# A nanobody against the helical face of an HK97-gp10 tail component

A lone isoleucine stands out among the glutamates and arginines at this site on the bacteriophage HK97-gp10 tail component from Bacillota. All structures here were modeled, and every binding outcome is a prediction from those models, not a measurement.

Target sequence, possibly a single domain: MELININDLAAALAEELQNYSANAADEIKKAVDIVADEVNQEIKNHITFKQRPGGKYVKAFRLKTSYESKFDKRKTWYVADGQHRLTHLLENGHALCQGGRAGAFPHIKYGEELAQERMEELAREAIEDANRR

Starting nanobody (VHH): QVQLVESGGGLVQAGGSLRLSCAASGSTLTPNRMGWYRQAPGKQRDFLAVISIFGRTEYADSVKGRFTISRDNAKNTAYLQMNSLKVEDTAVYYCAANFLSRSGLDYWGQGTQVTVSS

A model of the two together, with the target as the first chain:
Amino acid sequence: MELININDLAAALAEELQNYSANAADEIKKAVDIVADEVNQEIKNHITFKQRPGGKYVKAFRLKTSYESKFDKRKTWYVADGQHRLTHLLENGHALCQGGRAGAFPHIKYGEELAQERMEELAREAIEDANRR
Amino acid sequence: QVQLVESGGGLVQAGGSLRLSCAASGSTLTPNRMGWYRQAPGKQRDFLAVISIFGRTEYADSVKGRFTISRDNAKNTAYLQMNSLKVEDTAVYYCAANFLSRSGLDYWGQGTQVTVSS
Repeated sequence: MELININDLAAALAEELQNYSANAADEIKKAVDIVADEVNQEIKNHITFKQRPGGKYVKAFRLKTSYESKFDKRKTWYVADGQHRLTHLLENGHALCQGGRAGAFPHIKYGEELAQERMEELAREAIEDANRR
Repeated sequence: QVQLVESGGGLVQAGGSLRLSCAASGSTLTPNRMGWYRQAPGKQRDFLAVISIFGRTEYADSVKGRFTISRDNAKNTAYLQMNSLKVEDTAVYYCAANFLSRSGLDYWGQGTQVTVSS
């Protein structure tokens, strides 16, 4: 839950994409970039907990290209600058030292769900677009 | 709540040009397809143009060469450049979009009036 890998398609769909033309591969790589930006914004939109002044947690959200080849691109969403230690505690809640629990503030799961659904949808669009050519 | 808002309509003389804009808001998603349609009074809604998230375009034969669809994904905005306008282009122009390819065009704007005078 600390990282979201964008382009985590089902194995069968990923294999199907590798059998398509270079045009479909280029569009899939564009889809990874589009979905990465959507994931980042979706997680931000689900921030319901009060942040410290300056918004250090949200400002620590990063996207990086973790792999790229002719037919594949992968981006990773993660929390940097030492703020990654908060992700699990915020997402799932945690036990307090004196007893009881701090409540959960789900936000990352919505980005993960969006990434899975959007990558499948845009990959299908790219395959359909290639078939019309 | 997803909203599509058209702008740029108005009154123009035959032979003139207009550029319509359609801004999508209320979603973190970039629209998969954005399209333009029009409806004259008493007529069915006619397809004009559509553009995919990847920039591929399709046009109705009646407007090829005169109308150009484009989009800016960073602004979630589609454009329709209309040149060489004719009186028969007078209609309410609608923007449409989808966010899931399998669902068709699910979201529609309220429309903008284009009136072409002779």

Numbering runs sequentially along each chain, not by an antibody scheme. That isoleucine, I34, lay with the target's L122 against the binder's CDR2, while CDR1 reached toward target E38 and R118 and CDR3 toward E121. Each mutant was built on and compared with the parent sequence, the best design up to that point.

## CDR2 and the flanking loops

F54P+R56I changed CDR2, where binder F54 lay against target E27, K30, A31, E125 and A126, and R56 formed a salt bridge with D129 near R133. The mutant ranked far worse. No reliable pose emerged, perhaps because proline removed the aromatic surface and constrained the loop.

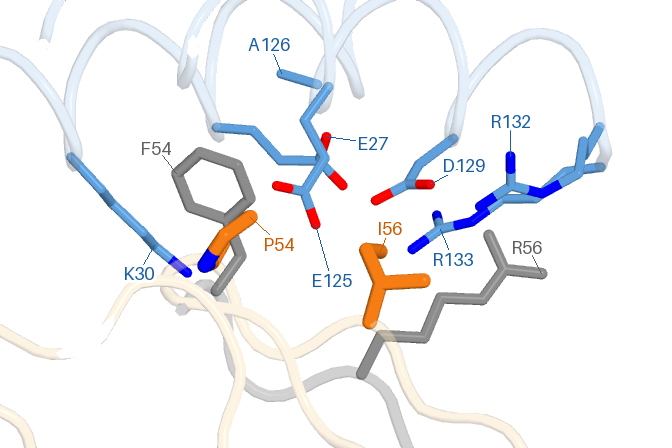
F54P+R56I near target K30, A126 and D129, with old side chains in gray, new ones in orange and target residues in blue. Each close-up shows one of several predicted models, with close polar atoms joined by dashes; only those that persist from model to model count as bonds in the text.

L29A+R56I+L100D altered all three loops. Binder L29 had touched target L114 and R118, R56 had paired with D129, and L100 had grazed E121. Predicted binding was unchanged. A29 retained R118, I56 rested on D129, and D100 sat near the like-charged E121. Binder S52 gained a hydrogen bond to D129 as S101 lost one to E125. Since R56I was tolerated here, F54P was probably the larger problem before.

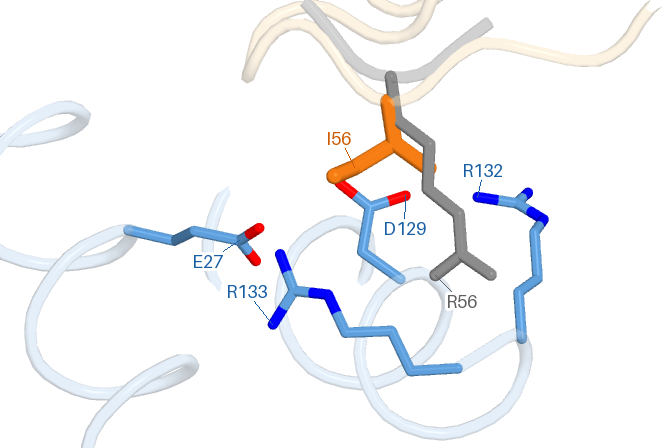
R56I beside target E27, D129, R132 and R133.

In CDR1, L29K+T30Y replaced the leucine against target L114 and R118 and a threonine that hydrogen-bonded to E38 and, through its backbone, R118. This mutant ranked better and became the parent sequence. K29 kept the leucine's contacts and added salt bridges to E117 and E121, while Y30 covered I34 and E38 with its backbone bonds intact. Binder F54 also reached I34. Together these apparently outweighed the loss of binder S101's hydrogen bonds.

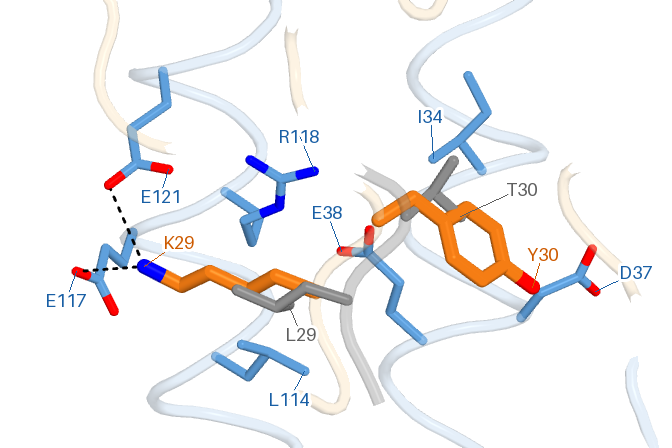
L29K+T30Y among target I34, E38, L114, E117, R118 and E121.

## The surface around target I34 and L122

F54D+S101K put charges in place of the binder ring, now also touching target I34 and L122, and a CDR3 serine that only brushed R124, E125 and E128. Predicted binding was greatly reduced, and the model could not place the nanobody confidently. Aspartate probably suited a partly nonpolar patch bordered by E27 and E125 poorly.

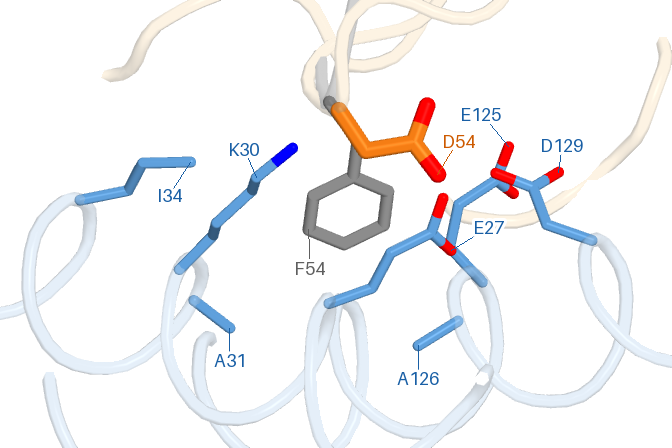
F54D, laid onto the parent's pose, near target E27, K30, I34 and E125.

F54V+R56Y exchanged the same ring and the binder arginine that now bridged target E27 and D129. It came out far behind in the prediction. V54 reached only E27 and K30, and Y56 hydrogen-bonded to E27 and R133 in place of the salt bridges. New links from binder N32 to E125 and R102 to E128 did not compensate, and valine seemed too short to span the helices.

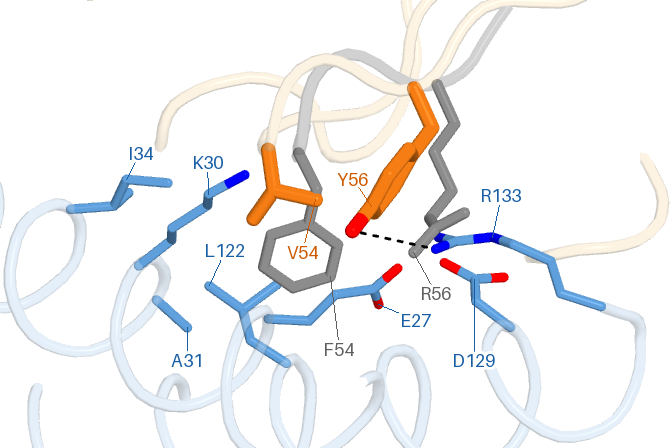
F54V+R56Y with target E27, K30, I34, L122, D129 and R133.

Y30F+F54W swapped both binder aromatics that touched target I34. The mutant ranked worse. F30 added contact with D37 but lost the backbone hydrogen bond to R118, and W54 kept most of phenylalanine's neighbors except I34. Either loss could have contributed, suggesting that exact fit mattered beyond aromatic character.

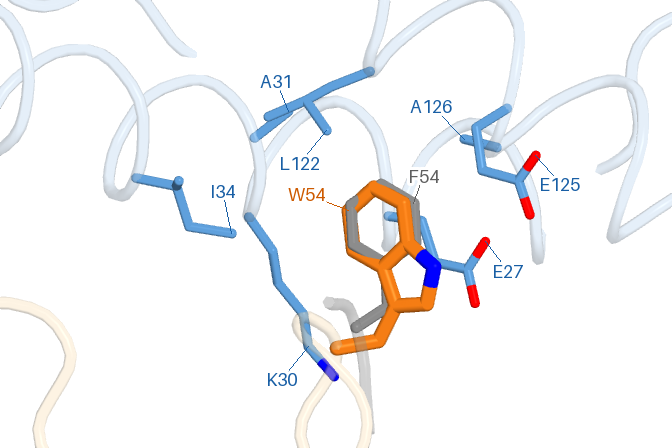
F54W amid target K30, I34, L122 and A126.

F54V+S101Y shrank the ring spanning target K30 to A126 and enlarged the serine that skimmed E125 and E128. Predicted binding was reduced. Y101 lay against both glutamates and hydrogen-bonded to E128, which also paired with binder R102, but V54 again touched only E27 and K30. The CDR3 gains apparently could not replace the lost packing.

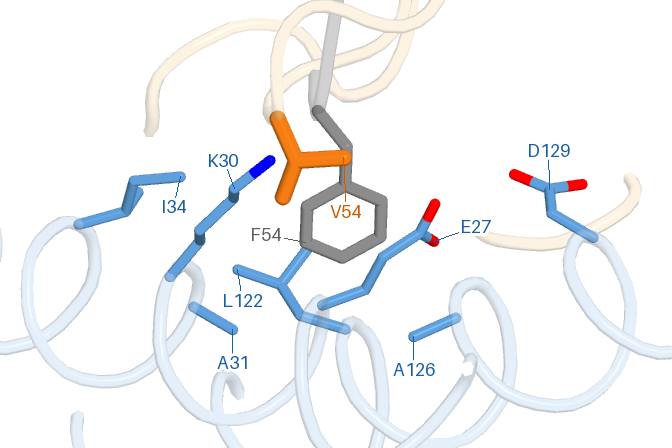
F54V near target E27, K30, I34 and L122.

Y30H+F54K replaced the binder tyrosine over target I34 and E38 and the phenylalanine beside I34 and L122. This pair ranked far worse and gave no dependable pose. Both substitutions brought more polar groups to nonpolar surface, a plausible cause.

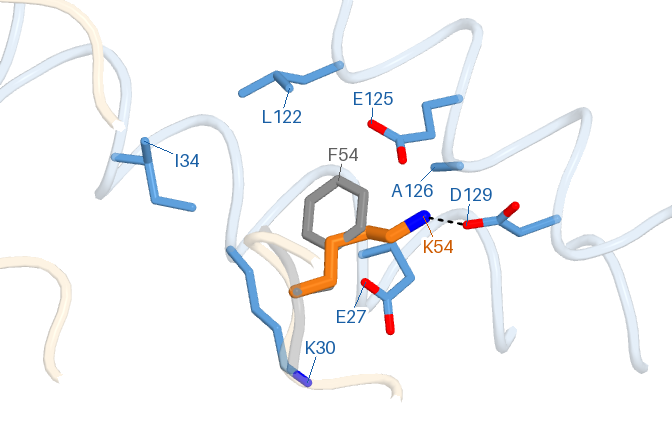
F54K beside target K30, I34, L122 and E125.

R33S+F54E+R56K changed the binder arginine paired with target E125, the ring against L122, and the arginine bridging E27 and D129. The prediction put it far behind, with its placement uncertain. Removing a positive charge while adding a negative one near these acidic residues may have compounded the loss of the ring.

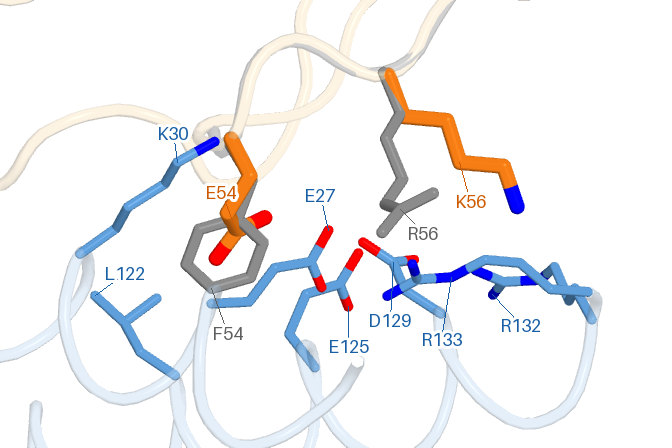
F54E+R56K, laid onto the parent's pose, near target E27, E125, D129 and R133.

## CDR1 and CDR2 across the helices

K29V+I53M+R56H replaced binder K29, paired with target E117 and E121, I53, resting on I34 and L122, and R56, paired with E27 and D129. It ranked worse. V29 touched E38 and R118 without salt bridges, M53 kept isoleucine's partners, and H56 hydrogen-bonded to E27, D129 and R133. Binder F54 lost I34 and L122, and Y30 lost its packing on E38, so both charge pairing and fit may have suffered.

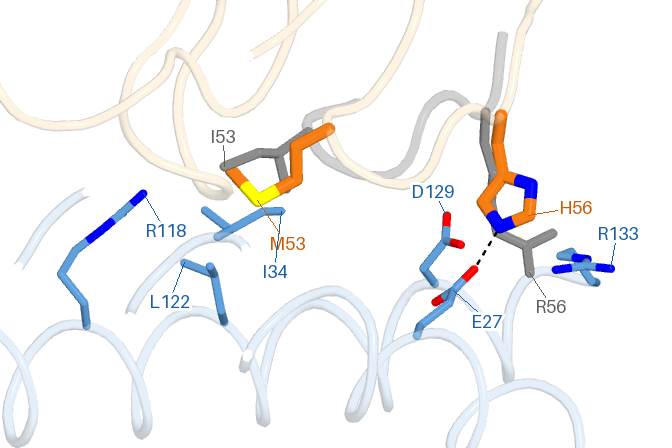
I53M+R56H with target E27, I34, L122, D129 and R133.

Y30R+F54K placed positive charges where the binder's rings had covered target I34, E38 and L122. Predicted binding was sharply reduced, and no convincing pose was found. Despite the acidic surroundings, flexible charged side chains were apparently poor substitutes for the rings.

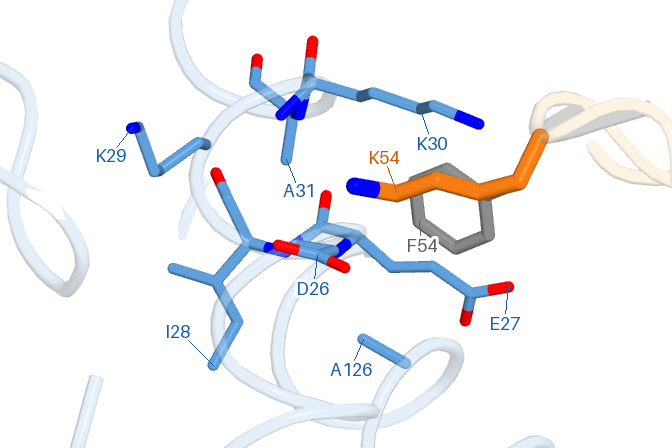
F54K, laid onto the parent's pose, near target E27, K30, A31 and A126.

T28I+R56F removed the binder threonine hydrogen-bonded to target E42 and N45 and the arginine's salt bridges to E27 and D129. The mutant ranked about the same, and the parent sequence stayed. I28 still lay against E38, Q41 and E42, and F56 against E27 and R133. The lost polar bonds were perhaps worth little at the edges of the site, or were offset by packing.

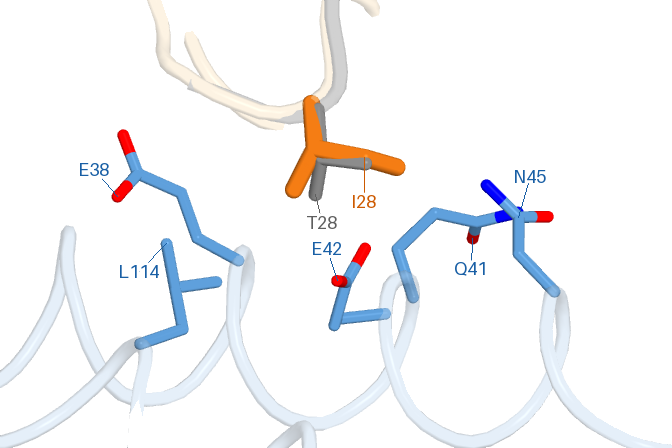
T28I beside target E38, Q41, E42 and N45.

I53Y+F54K changed the adjacent CDR2 residues that shared target I34 and L122. It fell far behind in the prediction and lacked a trustworthy pose. Tyrosine next door did not make up for the missing phenylalanine and may have crowded the patch.

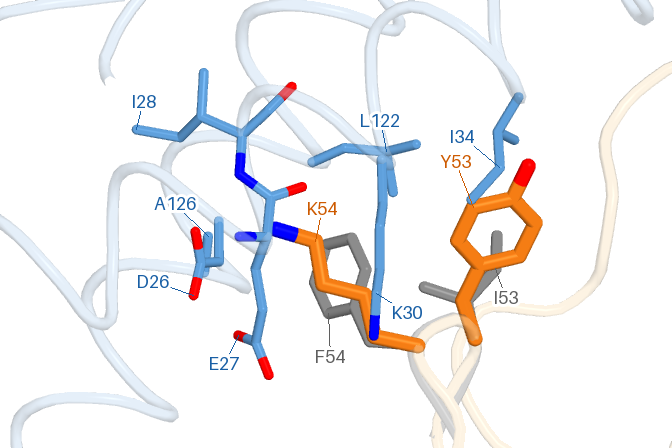
I53Y+F54K, laid onto the parent's pose, near target K30, I34, L122 and A126.

## The helix bearing target E121 and E125

F99Y+S101P+R102G reworked CDR3, where F99 grazed target R118 and E121, S101 brushed R124, E125 and E128, and R102 had no lasting contact. Predicted binding was improved, making this the parent sequence. P101 settled against E121 and E125, while Y99 and G102 made only light contact. Binder N32 gained packing and a hydrogen bond with E125, and R56 lost its packing on R133. Proline may have steadied the loop, though no substitution was tested alone.

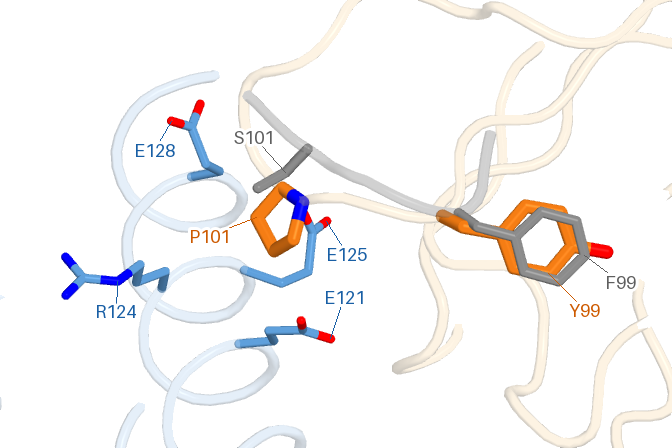
F99Y+S101P facing target E121, R124, E125 and E128.

N32L+E58P replaced that binder asparagine bonded to target E125 and a CDR2 glutamate salt-bridged to R132. The mutant came out ahead in the prediction and was carried forward. L32 still lay against E125, whereas P58 made no persistent contact. Binder R56 regained packing on R133 but lost it on E27, and F54 lost A31 and I34. These contacts did not readily explain the improvement.

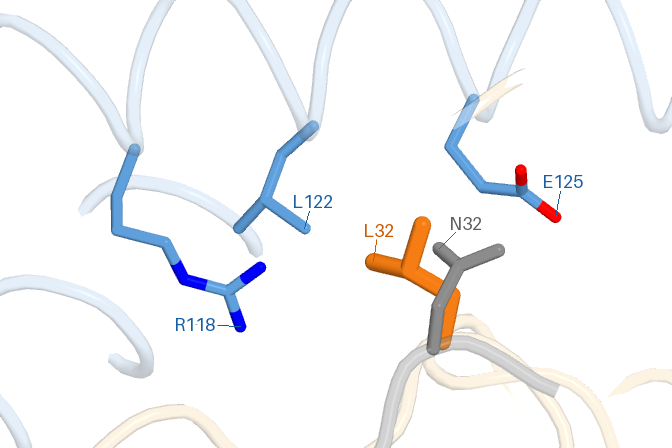
N32L beside target R118, L122 and E125.

## The whole interface

The best design combined L29K+T30Y+N32L+E58P+F99Y+S101P+R102G. It ranked far better than the start, and its interface was modeled with confidence.

Final sequence: QVQLVESGGGLVQAGGSLRLSCAASGSTKYPLRMGWYRQAPGKQRDFLAVISIFGRTPYADSVKGRFTISRDNAKNTAYLQMNSLKVEDTAVYYCAANYLPGSGLDYWGQGTQVTVSS

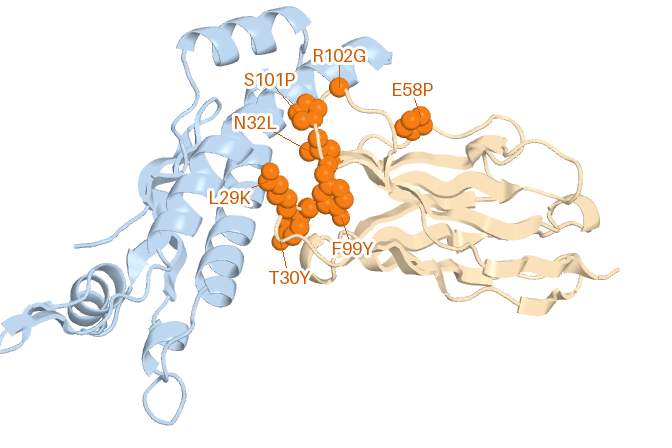
The final complex, with the target in pale blue, the binder in pale orange and side chains that differ from the start as orange spheres.

The predictions favored phenylalanine at binder position 54, spanning target E27, K30, L122, E125 and A126, with I53 and Y30 covering I34. They also favored a lysine at 29 reaching E117 and E121, and a backbone at 30 bonded to E38 and R118. Leucine at 32 and proline at 101 suited the helix bearing E121 and E125, although each arrived with other substitutions. Binder positions 28 and 56 appeared more forgiving and accepted hydrophobic side chains.

The clearest thing to avoid was replacing F54. It was never changed alone, but every mutant without it ranked worse, and those with a charge or proline there lost a credible pose. Although this target is rich in charged residues, the predictions favored close nonpolar packing at the center, with complementary charges around it.